Student: How does this nanobody sit on its target, a phosphopantetheine-binding protein from Rhizobium radiobacter?

Starting nanobody: QVQLQESGGGLVQPGGSLRLSCAASGTVHTGGRMGWYRQAPGKERELVASILLTVFPRYAESVEGRFTISRDNVKNTLYLQMNSLKPEDTAMYYCRDFKSKSWGQGTQVTVSS

Target: MDFVEPKTATQIKVAKIWSEVLSIGPVGLDDDFFELGGDSFDATRVLTRVKEEFSKPLSFRNLVEAPVLRDFSRLIAV

Structure prediction before any mutation:
């Protein structure tokens, strides 16, 4: 799967959050959080950061059901 | 480090069943995703099924309804119950731990009459 660069401000910020939480290089739009190696503890850290940066209190189930960066970012941009 | 060891492969007739096991040892994390991949001769390795925790399975379209993934976090073992096996299911099956990016060495499943 080829790297697809984040484009919107939300996508860029969320990709950075995932990269920092998971301690990995750049995260692409088609990357899946759990396939990148995220676990339930990492998910909690992401959700906390998302609440802090976007005022969006998303749940673990939201991430489980939309684990691809593009889809997860749509939940925030609403 | 996580070490993964698959077992349970074999030769089976079409319509038959097999149950694969993947024993995980080392620094095992129960909060991440694990999965089964397969690789047939001349094809690329493809995801067959994965499970997050013990309750969020996902399946490739080609196996949905026939295969069931499950996980026992006490035994640190991942399972794949394969029913209604077809010749196109013939492949080397690999266990994957996504957090550690570890692979097992594989177990061969051969479905032929």

Tutor: Every structure and binding verdict here is computed, not measured. Numbering runs sequentially along each chain, without an antibody scheme.

The binder's CDR2 makes mostly hydrophobic contacts: L52 rests on target F34 and V64, L53 on F60, F56 on V64, and R58 on P67. In CDR1, G31 shares a backbone hydrogen bond with target S40, and R33 leans on F34. CDR3 faces acidic residues: K99 forms salt bridges with target D39 and D42, F98 lies against E35, and K101 hydrogen-bonds to the backbone of L36.

Student: What happens with L52Y/R58G?

Tutor: Predicted affinity falls sharply, so the start remains the baseline. These CDR2 swaps replace the side chains touching target F34, V64 and P67. No reliable bound arrangement emerges, and neither swap can be blamed alone.

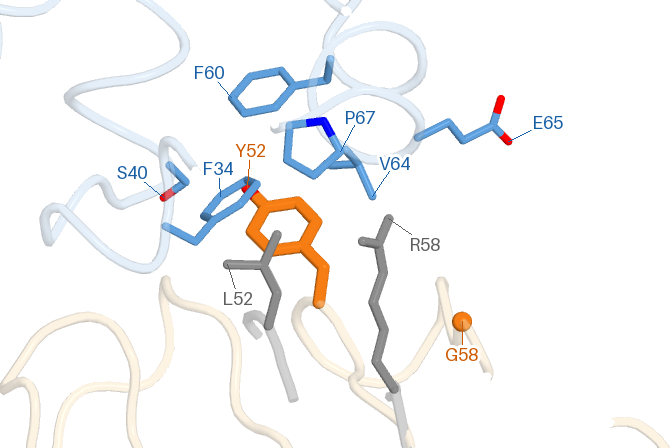
L52Y/R58G near target F34, F60, V64 and P67, with old side chains gray, new ones orange and target residues blue. Throughout, dashed lines are the polar contacts of just the one model drawn; the text goes by what most predictions agree on, which may be fewer bonds.

Student: And V28I/H29S, in CDR1?

Tutor: This design outperforms the start in silico and becomes the baseline. Binder H29 only grazes target D39, whereas S29 hydrogen-bonds to it, a natural pairing of hydroxyl and carboxylate. Position 28 has no lasting contact either way, so serine is the likelier contributor, though it isn't tested separately.

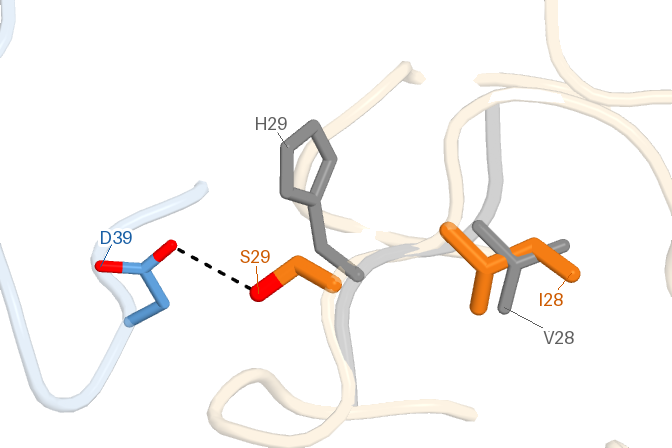
V28I/H29S with target D39.

Student: How does L52M/K101F fare?

Tutor: It is computed to be strongly unfavorable and is dropped. Methionine is more flexible than the leucine lying on target F34 and V64, and phenylalanine's side chain cannot replace lysine's hydrogen bond to target L36. Either could matter, but the new placement is too uncertain to tell.

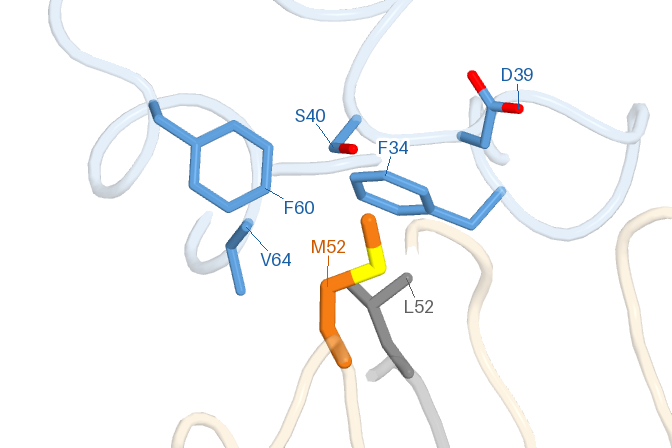
L52M among target F34, D39, S40, F60 and V64.

Student: What about K99Q alone?

Tutor: That swap is predicted to diminish binding greatly, and the baseline stays. Glutamine is polar but neutral, so it cannot form the CDR3 lysine's salt bridges with target D39 and D42. The binder no longer docks convincingly, suggesting that this charge is an anchor.

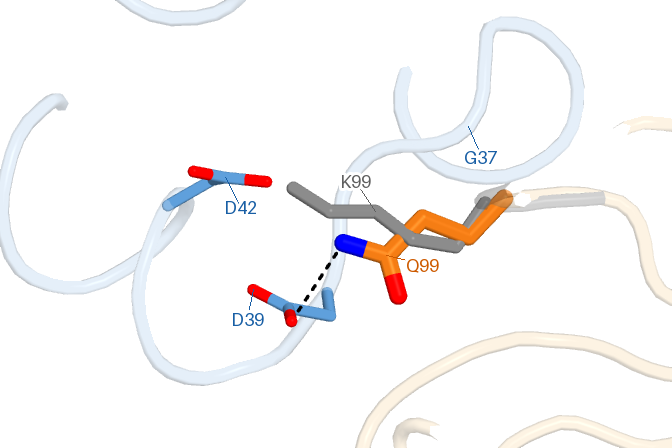
K99Q beside target G37, D39 and D42.

Student: What does G31D/G32K do?

Tutor: It underperforms badly in silico, with no dependable pose. In the baseline, binder G31 bonds backbone to backbone with target S40, while G32 brushes target G38 and D39. Side chains may crowd this close approach, and an aspartate could be repelled by the nearby acids.

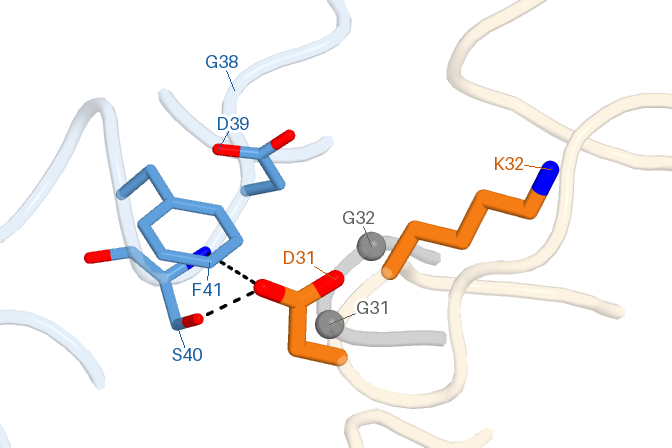
G31D/G32K near target G38, D39, S40 and F41.

Student: And L52A/K101R?

Tutor: Predicted affinity falls steeply, so neither swap is kept. Alanine probably gives up much of leucine's contact with target F34 and V64, while arginine keeps the charge but reshapes the group bonding to target L36. Without a trustworthy structure, both explanations remain guesses.

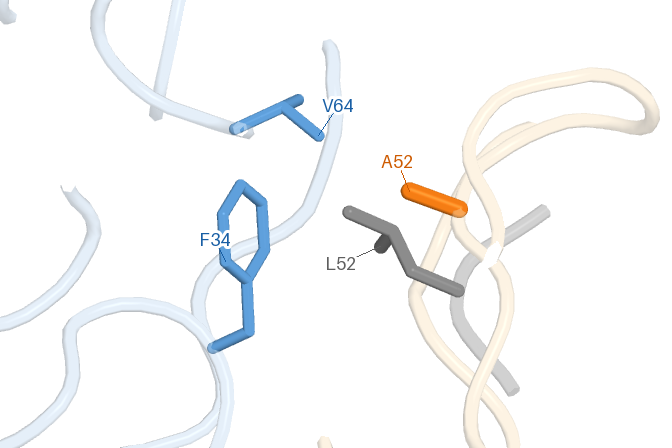
L52A with target F34 and V64.

Student: What comes of S29G?

Tutor: It is computed to be unfavorable, so serine stays. Glycine has no hydroxyl, and the hydrogen bond to target D39 disappears with nothing in its place. That supports the idea that this CDR1 bond is useful.

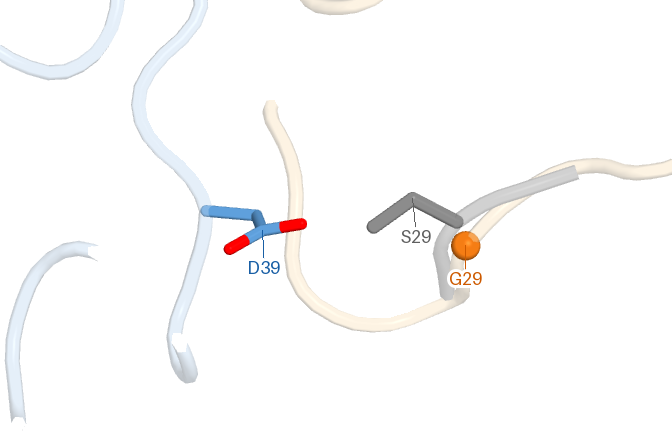
S29G beside target D39.

Student: How about L52F/R58H?

Tutor: The pair is predicted to diminish binding severely and is discarded. Binder F52 keeps target F34 and V64 and also reaches D39, S40 and F60. However, H58 loses the salt bridge that R58 makes with target D32 in this baseline. The binder shifts, with K99 gaining contact with target G37 and L53 leaving target F60. Extra contacts at one position evidently don't guarantee a better interface.

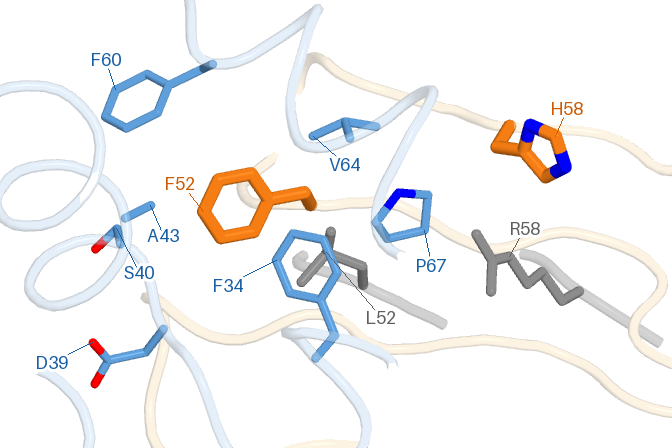
L52F/R58H with target residues including F34, S40, F60, V64 and P67.

Student: What happens with R33K/V55I?

Tutor: Predicted affinity rises, and both swaps join the baseline. Like arginine, K33 in CDR1 rests on target F34, but it also forms salt bridges with target D32 and E35. Perhaps the shorter side chain places its charge better. Position 55 makes no steady contact before or after, although its share cannot be separated out.

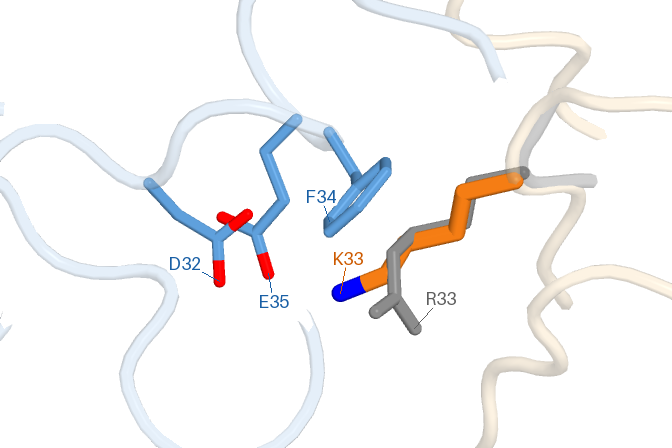
R33K with target D32, F34 and E35.

Student: And K33L/K99L?

Tutor: This design underperforms the baseline by a wide margin in silico. Leucines cannot make the salt bridges from binder K33 to target D32 and E35, or from K99 to D39 and D42, and no credible pose remains. Given K99Q, losing the charge at 99 might be enough by itself.

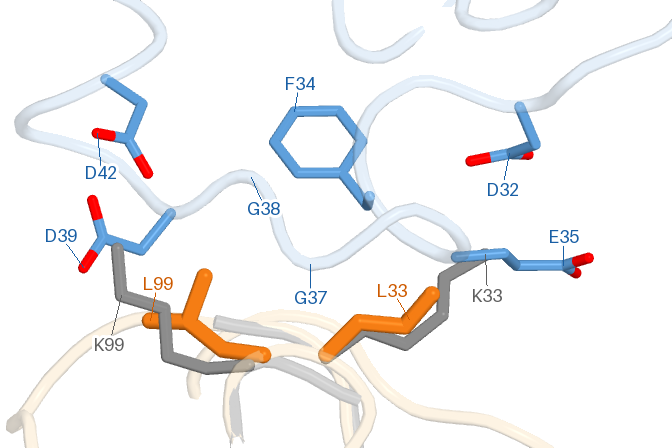
K33L/K99L laid onto the earlier design's pose, near target D32, E35, D39 and D42.

Student: What does L53Y/F56M give?

Tutor: It is computed to be highly unfavorable, leaving the baseline unchanged. There, binder L53 touches target F60, and F56 lies against R61 and V64. A bulkier residue at 53 and a lost ring at 56 may spoil CDR2's fit, but the new complex is too uncertain to show how.

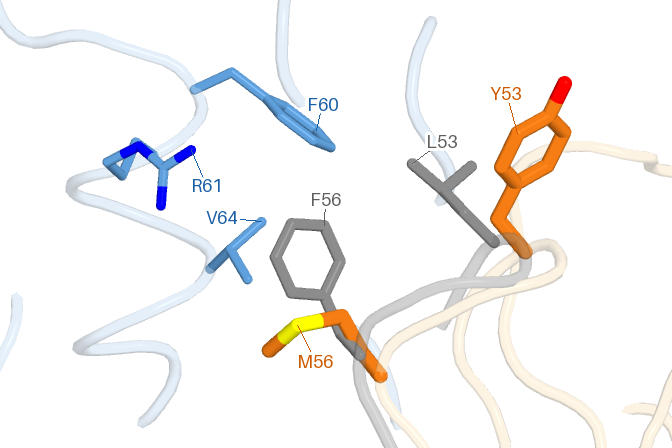
L53Y/F56M near target F60, R61 and V64.

Student: And F56Q by itself?

Tutor: Predicted affinity falls a long way, so phenylalanine stays. Glutamine finds a hydrogen bond to the backbone of target V64 but gives up the ring's packing against R61 and V64. That polar bond seems a poor trade for a broad nonpolar surface.

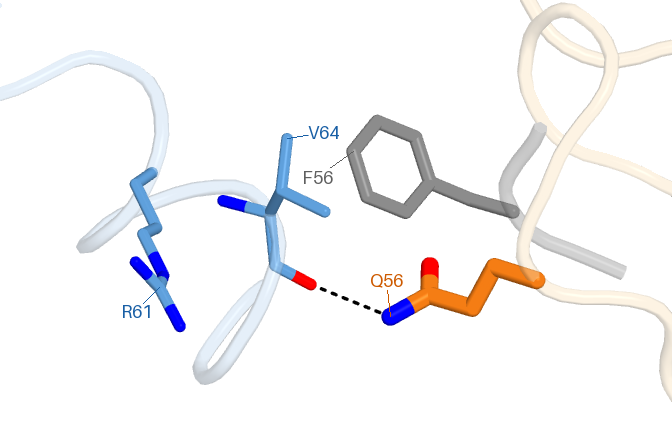
F56Q beside target R61 and V64.

Student: How does F98M do, in CDR3?

Tutor: It underperforms in silico and isn't kept. Both side chains lie against target E35, so the contacts don't explain the difference. The rigid ring may simply fit better than a flexible chain.

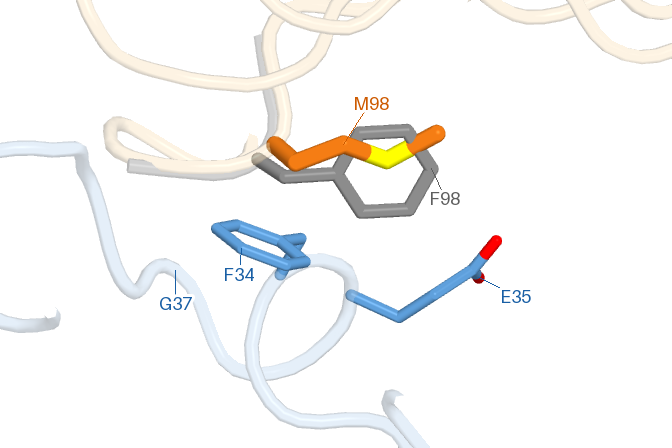
F98M with target F34, E35 and G37.

Student: What about G32S?

Tutor: The swap is predicted to diminish binding, and glycine remains. Binder G32 skims target G38 and D39, while serine skims only D39. Such faint contacts explain little, but CDR1 may need glycine's backbone freedom here.

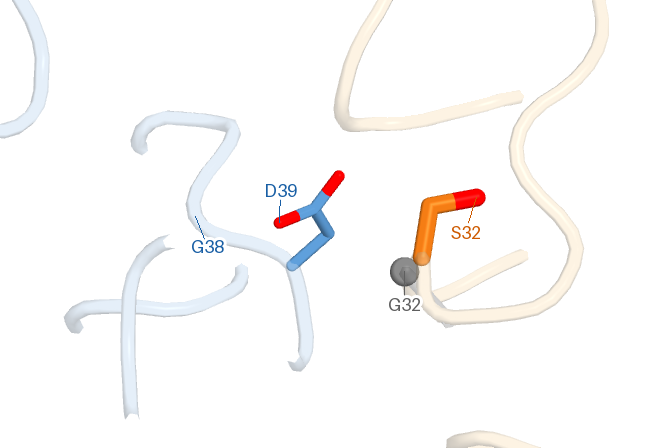
G32S beside target G38 and D39.

Student: And S29N/G32R?

Tutor: Together they are computed to be very unfavorable and are set aside. Binder N29 loses the hydrogen bond to target D39, and R32 hardly meets that acid despite its positive charge. Binder K99 gains packing and a backbone hydrogen bond at target G37, apparently too little to compensate.

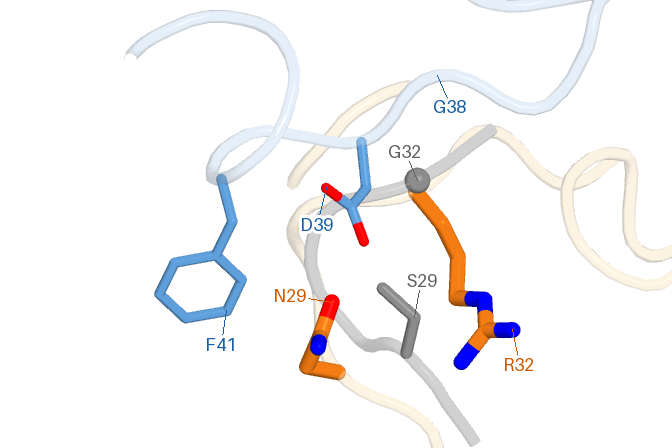
S29N/G32R near target G38, D39 and F41.

Student: What does L52W do?

Tutor: It is predicted to boost binding and becomes the baseline. Tryptophan keeps leucine's contacts with target F34 and V64 and extends to S40, A43 and F60, plausibly filling this largely hydrophobic patch more completely. Binder F56 also gains target F60, and F98 gains F34.

The design improves even though binder K33 loses both salt bridges and K101 loses its bond to target L36. The earlier swaps at 52 all came with a second change, so they never showed that leucine was required.

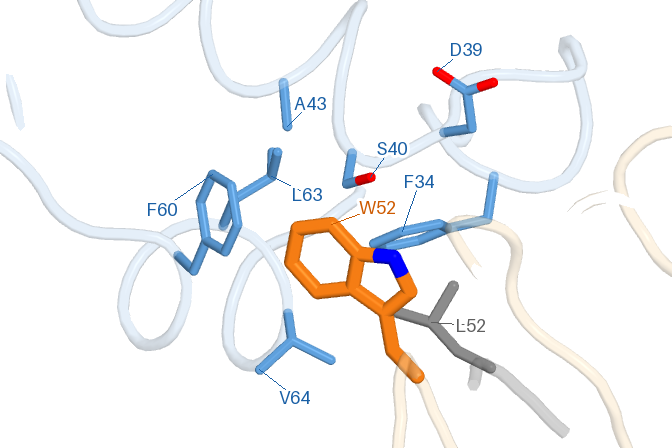
L52W among target residues including F34, S40, A43, F60 and V64.

Student: And L53F?

Tutor: Predicted affinity falls heavily, so leucine is retained. Phenylalanine still touches target F60 and adds S40, so the contacts don't account for the loss. Another ring next to binder W52 might strain the fit.

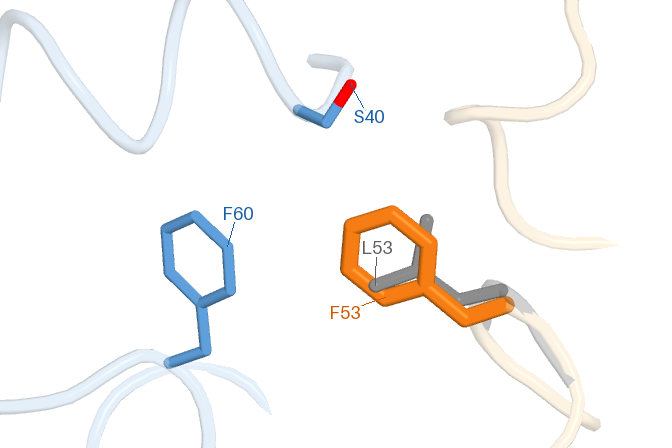
L53F with target S40 and F60.

Student: Which design comes out best overall?

Tutor: The one carrying V28I/H29S/R33K/L52W/V55I. It far outperforms the start in silico, and its interface is predicted with confidence.

Final nanobody: QVQLQESGGGLVQPGGSLRLSCAASGTISTGGKMGWYRQAPGKERELVASIWLTIFPRYAESVEGRFTISRDNVKNTLYLQMNSLKPEDTAMYYCRDFKSKSWGQGTQVTVSS

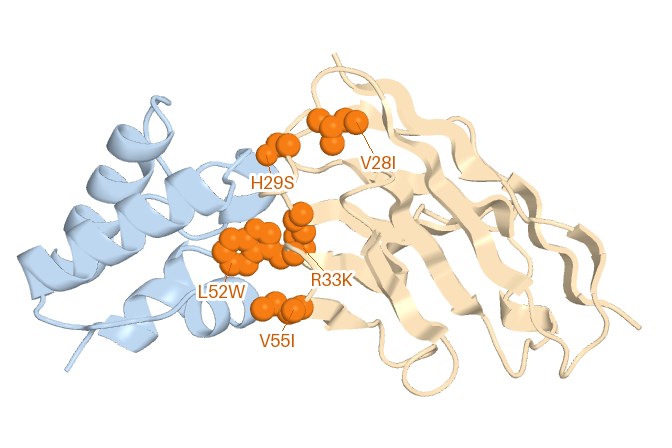
The whole final complex, with the target pale blue, the binder pale orange and side chains that differ from the start as orange spheres.

Student: So what does this target want from a binder?

Tutor: The predictions favor hydrophobic coverage of target F34, F60 and V64 by CDR2, with tryptophan at 52, leucine at 53 and phenylalanine at 56. Binder F98 adds a ring against target F34 and E35.

They also favor positive charge facing the target's acids, most clearly binder K99 at D39 and D42. In the final model, binder R96 pairs with target E35, R58 bonds to the backbone of V64, and K33 rests on F34, though none is tested alone. Near target D39 and S40, small CDR1 residues are preferred: serine at 29 and glycines at 31 and 32.

The swaps to avoid, by these predictions, are those that neutralize 99, remove the rings at 56 or 98, enlarge the CDR1 glycines, or put an aromatic at 53. Added bulk pays off as tryptophan at 52, but not as phenylalanine one position along.